Biochemist: The starting design is a 91-residue minibinder against a DUF3717 domain-containing protein from Burkholderiaceae.

Target: MNDELIERVAAHIARYLERNPAAADTVEGVHAFWIGAQCAQESLDVTQAALEYLLEQGAIMNVPVGNRMLWRAIRQSDRAGP

Starting binder: MSKEEAIRLLKKNKDLFKDYLEMFKEMKEKGINADGVGPAMGRVAAAIYKVLTGDDSFEKALKSVKNSKEYIDAQISLLEKLLEVAEKLEN

In silico complex, binder last:
């Protein structure tokens, strides 16, 4: 899996969340609807890796709902204290 | 969006729309807040439904909802109707 590609897809996800800070979705929804047709030609595995990359960087969080996982922006007040 | 593109997107994403429907039904049943969940999907689904049926009521409803209950009900109704359209296309 190409690290440059993962980072490019992660940038698209981050840009979507900058414009839609309350948005949440499953990896399938992010892949299908957030990242545009250009990035969606890549496999779902690339989108999953991009979400995990953003999670590791502290930029997003995940929330389980039943047997599904929702991904969303982390609130700045929750991430870092004063 | 053309009718041909709407049909292609509906067929391509039929299983995904089914999964969203099941997810929203579970969230409604359990009282889970669905705010922010699937707005990009909702816009695409409503656009497909509008192109294939001429009915823009879901597109309007999703833009105007103000609370979690209205949001989740609108998404469930849209997805149920859209999947009915998808079923007809396969037969």
């Amino acid at each position: 899996m190409n690290d440059e590609l993962i980072e490019r897809v992660a940038a698209h996800i981050a840009r979507y969340l900058e414009r839609n800070p309350a948005a949440a979705d499953t990896v399938e929804g992010v892949h299908a609807f957030w990242i545009g047709a250009q990035c969606a030609q890549e496999s779902l595995d690339v989108t999953q890796a991009a979400l995990e990359y953003l999670l590791e960087q502290g930029a997003i969080m995940n929330v389980p709902v039943g047997n599904r996982m929702l991904w969303r922006a982390i609130r700045q007040s929750d991430r870092a204290g004063p | 969006m053309s009718k041909e593109e709407a049909i292609r997107l509906l067929k391509k994403n039929k299983d995904l729309f089914k999964d969203y429907l099941e997810m929203f039904k579970e969230m409604k049943e359990k009282g889970i807040n669905a705010d922010g969940v699937g707005p990009a999907m909702g816009r695409v689904a409503a656009a497909i439904y509008k192109v294939l049926t001429g009915d823009d009521s879901f597109e309007k409803a999703l833009k105007s909802v103000k609370n979690s209950k209205e949001y989740i009900d609108a998404q469930i109704s849209l997805l149920e109707k859209l999947l009915e359209v998808a079923e007809k296309l396969e037969n």

How does it sit?

Structural biologist: It uses its first two helices and the loop between them. Binder L16, F17, Y20, A40, M41 and V44 gather around target F33, and binder Y20 also hydrogen-bonds to target D25. Along helix 1, binder D19 and E26 form salt bridges with target R68, while binder M23 and M27 cover the strand residues V65, R68 and L70 of the target. In the binder's loop, G36 and G38 make backbone hydrogen bonds with target A24, and in helix 2, binder R43 hydrogen-bonds to target Y16.

All structures here are predictions, and effects on binding come from scoring their interfaces, not from measurement.

Biochemist: Call the best design so far the parent. What does the first step, N13→H, do?

Structural biologist: It gives a better predicted binder, which becomes the parent. The asparagine in helix 1 only grazes target A32 and F33, whereas histidine rests against F33. Its ring probably adds cover for that aromatic side chain.

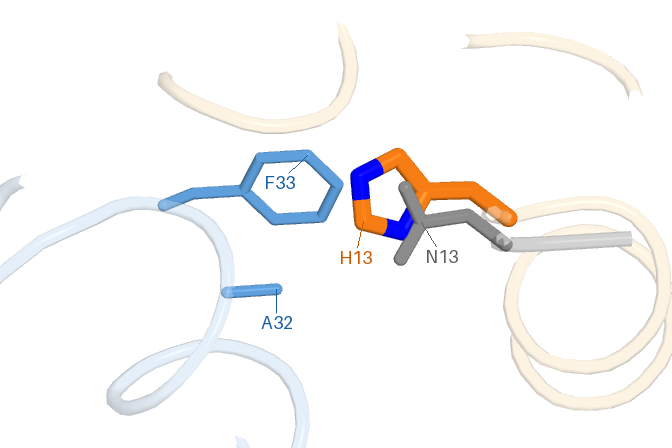
N13→H beside target A32 and F33, with the old side chain gray, the new one orange and target residues blue. These views use one predicted model apiece and draw its polar contacts as dashes; only those that persist from model to model count as bonds in the text.

Biochemist: What about E22→R, further along that helix?

Structural biologist: Predicted affinity is about the same, so the parent stays. A salt bridge to target R68 gives way to neighboring positive charges. That looks unfavorable, and the contacts don't explain why it is tolerated.

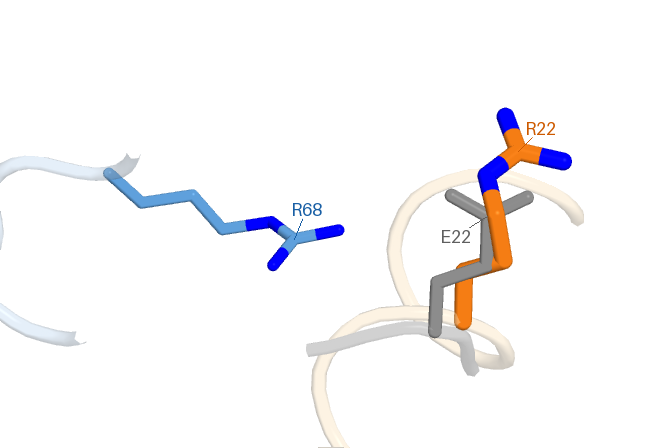
E22→R with target R68.

Biochemist: And L16→R?

Structural biologist: The calculation strongly disfavors it. Leucine in helix 1 lies against target E28 and F33; arginine touches target A32 instead, and binder D19 loses its salt bridge to target R68. Giving up nonpolar contact with the phenyl ring may be part of the cost.

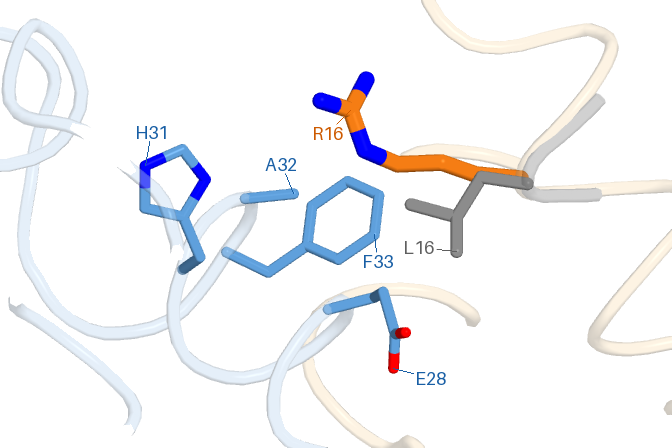
L16→R among target E28, H31, A32 and F33.

Biochemist: How does D35→E fare in the loop?

Structural biologist: It is level with the parent by the score and isn't kept. Aspartate has a backbone hydrogen bond with target R72, while glutamate merely brushes target A22 and R72, so that bond seems dispensable.

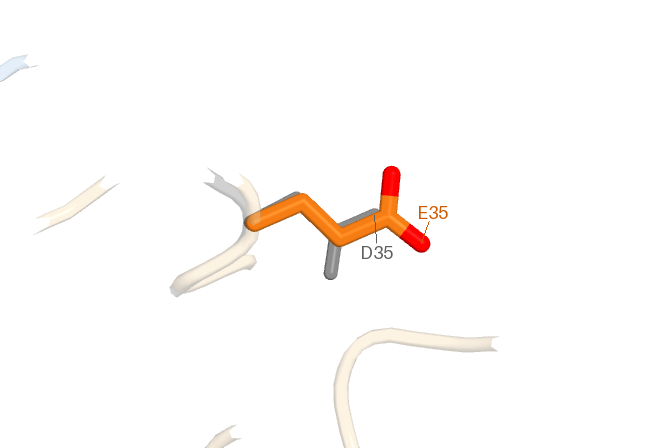
D35→E, with no target residue near enough to draw.

Biochemist: What happens with M23→V + A40→L?

Structural biologist: Predicted affinity is far lower. In helix 1, methionine reaches target R68 and L70, but the shorter valine reaches only R68. In helix 2, leucine touches target F33 as alanine does. Binder E26 also trades its salt bridge for contact with target V65 and G66, and binder D19 comes near the like-charged target E28. This suggests a shifted fit, though neither replacement can be blamed alone.

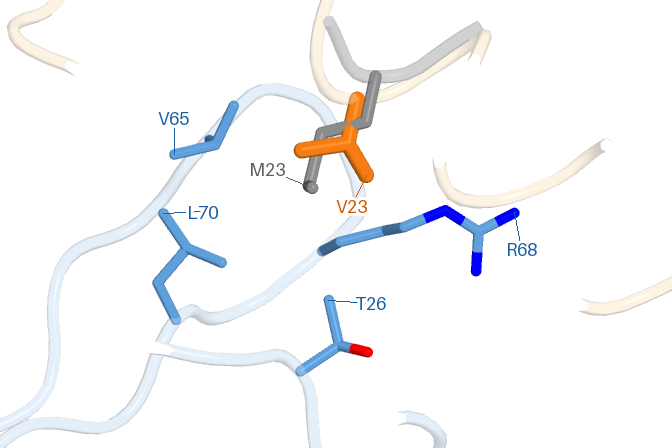
M23→V with target T26, V65, R68 and L70.

Biochemist: And A34→G + R43→A?

Structural biologist: That pair is superior by the score, and both carry forward. Neither the loop position nor the helix 2 position holds a steady target contact before or after; the starting hydrogen bond from binder R43 is already absent in the parent. Glycine might ease the loop's turn, but the contacts don't explain the gain or say which replacement supplies it.

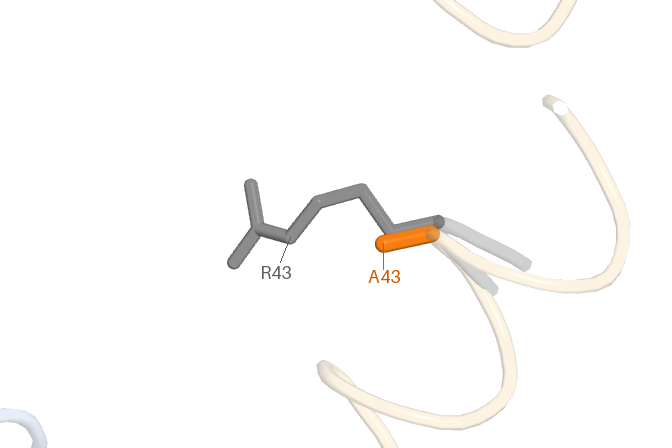
R43→A, with no target residue within drawing distance.

Biochemist: With glycine next door, what does D35→E do?

Structural biologist: Again it is predicted to be harmless, with no gain. The backbone hydrogen bond to target R72 goes, and glutamate finds no lasting partner. The parent keeps its aspartate.

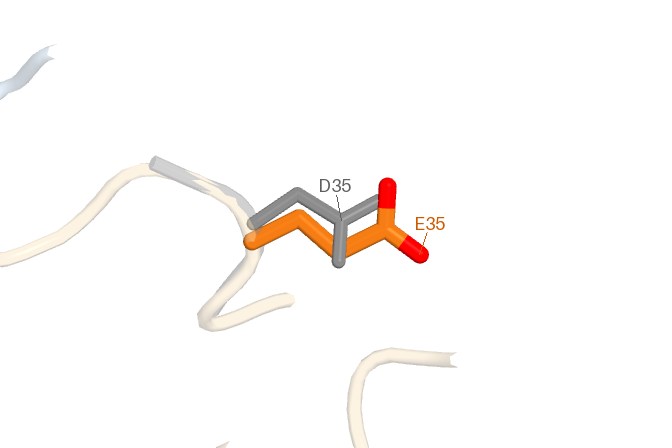
D35→E, with no target residue close enough to show.

Biochemist: What about M41→L in helix 2?

Structural biologist: It makes a much poorer predicted binder. Either side chain touches target F33, but with leucine, binder Y20 loses contact with that ring and binder A40 with target Y16. Perhaps branched leucine cannot match the shape that flexible methionine adopts, despite being similarly hydrophobic.

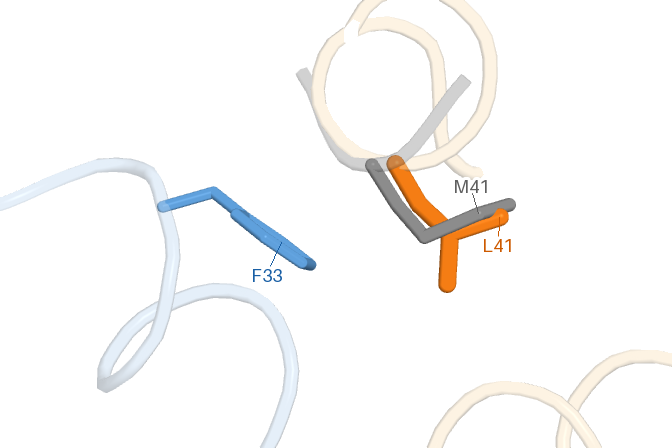
M41→L beside target F33.

Biochemist: Back in helix 1, how does L16→W do?

Structural biologist: It is predicted to be very harmful. Tryptophan lies against target E28 and A32 instead of F33, and binder H13 and Y20 come off that ring too. Binder P39 leaves target A23, and new contacts around target T26 and V65 don't compensate. The bulky indole seems to disturb the surrounding cluster.

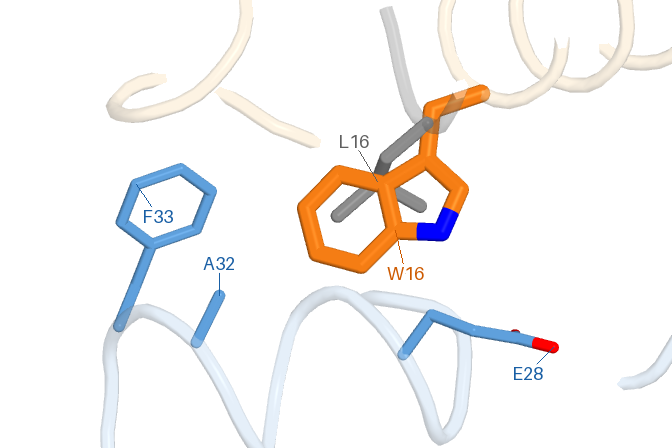
L16→W with target E28, A32 and F33.

Biochemist: And L16→M at the same site?

Structural biologist: Predicted affinity is lower, though the drop is smaller. Methionine keeps target F33 and adds target E28 and A32, but binder Y20 separates from target F33, and binder A40 from target Y16. Touching more residues need not mean a better overall fit.

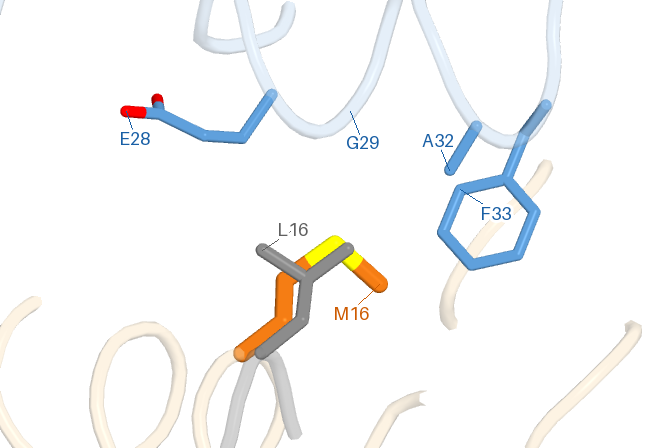
L16→M among target E28, G29, A32 and F33.

Biochemist: What does Y20→W do, one turn along?

Structural biologist: It is far inferior by the score. Tyrosine hydrogen-bonds to target D25 and nestles against both D25 and F33 of the target. Tryptophan still touches the aspartate but loses the hydrogen bond and the aromatic contact, while binder A40 leaves target Y16. The phenol probably has the geometry to serve a polar and a nonpolar partner together.

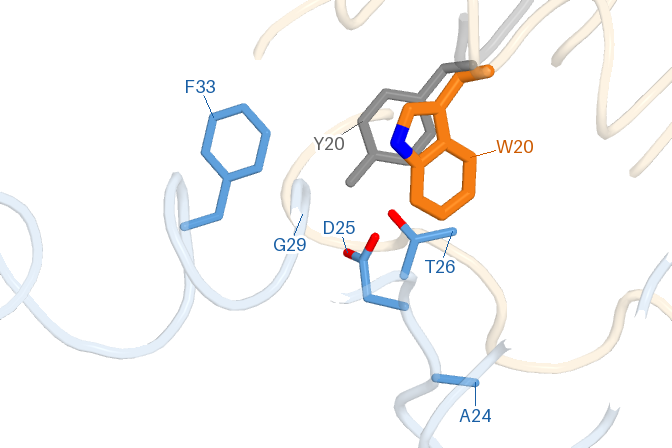
Y20→W with target A24, D25, T26, G29 and F33.

Biochemist: How about D19→W + E26→M?

Structural biologist: The calculation heavily disfavors the pair. Both helix 1 acids give up salt bridges to target R68; tryptophan leans on target T26 and R68, and methionine on target V65. Binder E22 loses its bridge too, and binder M23 its contact with the arginine. Nonpolar contact apparently cannot substitute for this whole acidic patch, though the two replacements aren't separated.

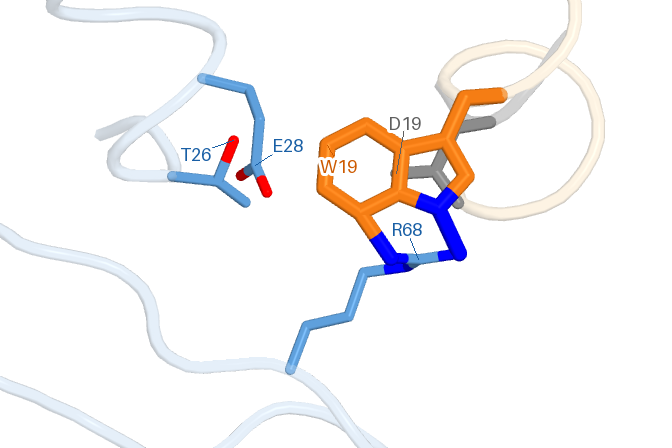
D19→W near target T26, E28 and R68.

Biochemist: What comes of P39→E, early in helix 2?

Structural biologist: Predicted affinity is higher, and this becomes the parent. Proline touches target A23. Glutamate keeps that contact, lies along target Y16 and hydrogen-bonds to it, while binder A40 loses touch with that tyrosine. A carboxylate is a good acceptor for a phenolic hydroxyl, which plausibly accounts for the gain.

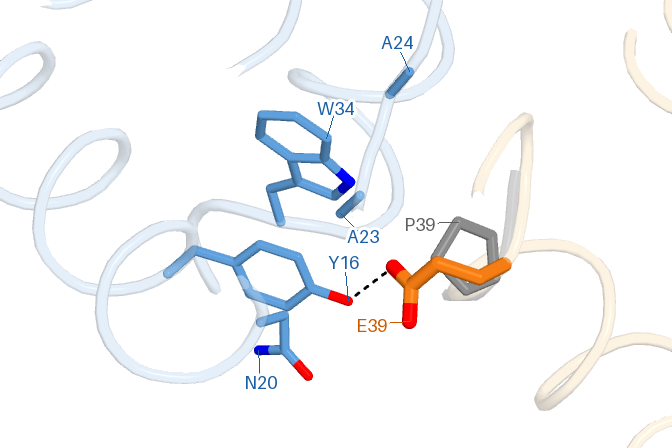
P39→E with target Y16, N20, A23, A24 and W34.

Biochemist: How does L16→M fare on this parent?

Structural biologist: Here it is predicted to be harmless, but no better, so leucine stays. Methionine retains target F33 and adds target A32. Binder Y20 again loses target F33, so that loss alone cannot explain the earlier penalties. The effect of a replacement seems to depend on its background.

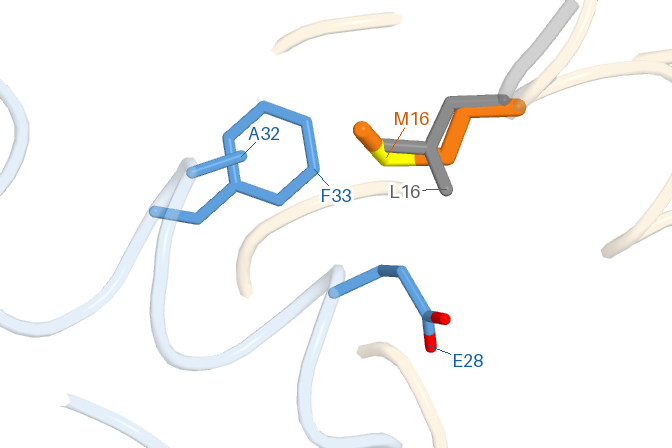
L16→M beside target E28, A32 and F33.

Biochemist: And the step M23→W + D35→E?

Structural biologist: It yields a poorer predicted binder. Tryptophan keeps target R68 and L70, adds target T26 and V65, and hydrogen-bonds to the valine's backbone. However, binder D19 swaps its salt bridge with target R68 for a backbone hydrogen bond, and the loop loses its bond to target R72. Since D35→E alone is neutral on earlier parents, tryptophan is the likelier cause, though it isn't isolated.

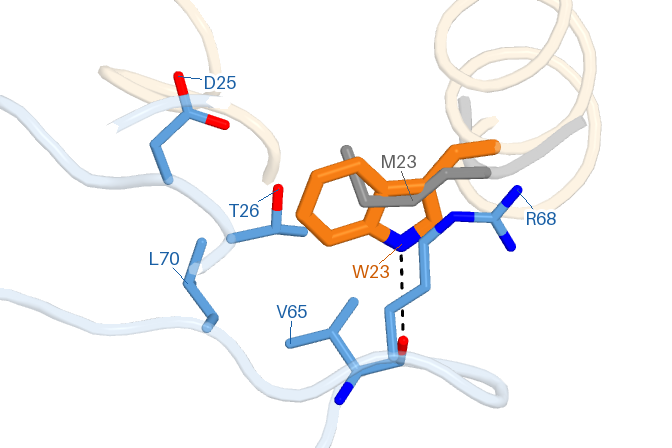
M23→W among target D25, T26, V65, R68 and L70.

Biochemist: What about M23→H by itself?

Structural biologist: The calculation has no clear preference, and methionine stays. Histidine preserves contact with target R68 and L70, touches target V65 and bonds to its backbone. Elsewhere, binder F17 gains target F33, while the losses include binder E26's salt bridge and binder I32's contact with target V65. The changes may simply cancel.

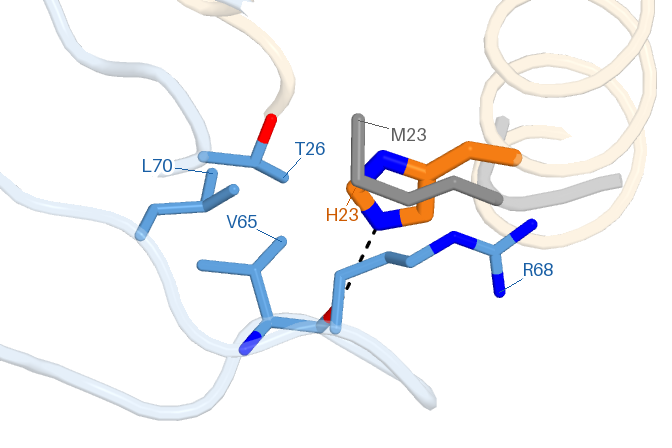
M23→H with target T26, V65, R68 and L70.

Biochemist: What does G34→P do in the loop?

Structural biologist: Predicted affinity is essentially unchanged, so it isn't adopted. Neither residue steadily touches the target. Tolerance of rigid proline argues against glycine's flexibility being essential here.

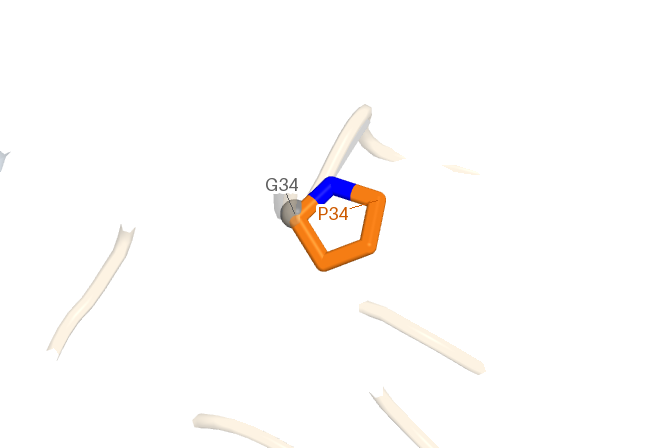
G34→P, with no target residue close enough to draw.

Biochemist: And G36→Y + E39→I?

Structural biologist: Together they make a far poorer predicted binder. The loop's backbone bond from position 36 to target A24 disappears, and tyrosine instead meets target V63, R72 and R75, with a backbone bond to R72. Isoleucine cannot hydrogen-bond to target Y16 and only skims target A22 and A23. Binder V37 also leaves target L70, and binder A40 leaves target F33. The loop appears displaced, but either replacement could carry the penalty.

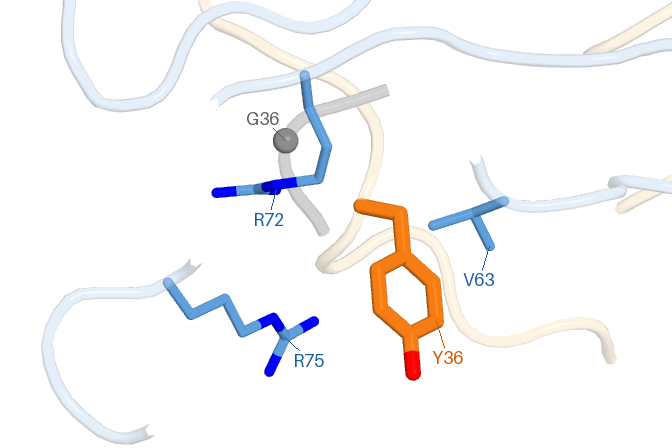
G36→Y with target V63, R72 and R75, the old binder laid onto the new pose.

Biochemist: Which design is best overall?

Structural biologist: The one carrying N13→H + A34→G + P39→E + R43→A. It is far superior to the start by the score, and its interface is predicted with confidence.

Final binder: MSKEEAIRLLKKHKDLFKDYLEMFKEMKEKGINGDGVGEAMGAVAAAIYKVLTGDDSFEKALKSVKNSKEYIDAQISLLEKLLEVAEKLEN

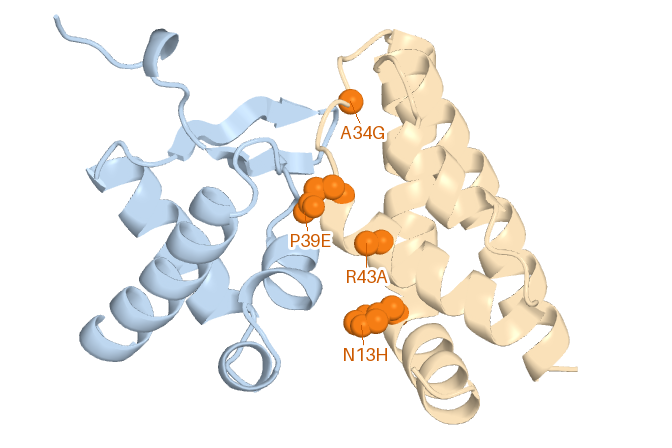
The whole final complex, target pale blue and binder pale orange, with side chains that differ from the start as orange spheres.

Biochemist: So what does this target want from a binder?

Structural biologist: The predictions favor a closely fitted, mostly nonpolar cup around target F33, built from binder H13, L16, Y20, A40, M41 and V44. Shape appears to matter: they prefer methionine to leucine at 41, and leucine to arginine or tryptophan at 16, where methionine is at best neutral.

Around that core, they favor tyrosine at binder position 20 bonding to target D25, glutamate at 39 bonding to target Y16, and loop glycines at 36 and 38 pairing with the backbone of target A24. Binder M23, M27, I32 and V37 provide nonpolar cover for target V65 and L70, with histidine tolerated at 23.

Finally, they favor acids facing target R68. The bridge from binder E22 or E26 can go individually, but every step that loses the one from binder D19 fares worse, always alongside other changes. Binder positions 34 and 35 allow some freedom, and alanine suffices at 43. What the predictions discourage is stripping the acidic patch, or adding bulky aromatics that gain contacts of their own at their neighbors' expense.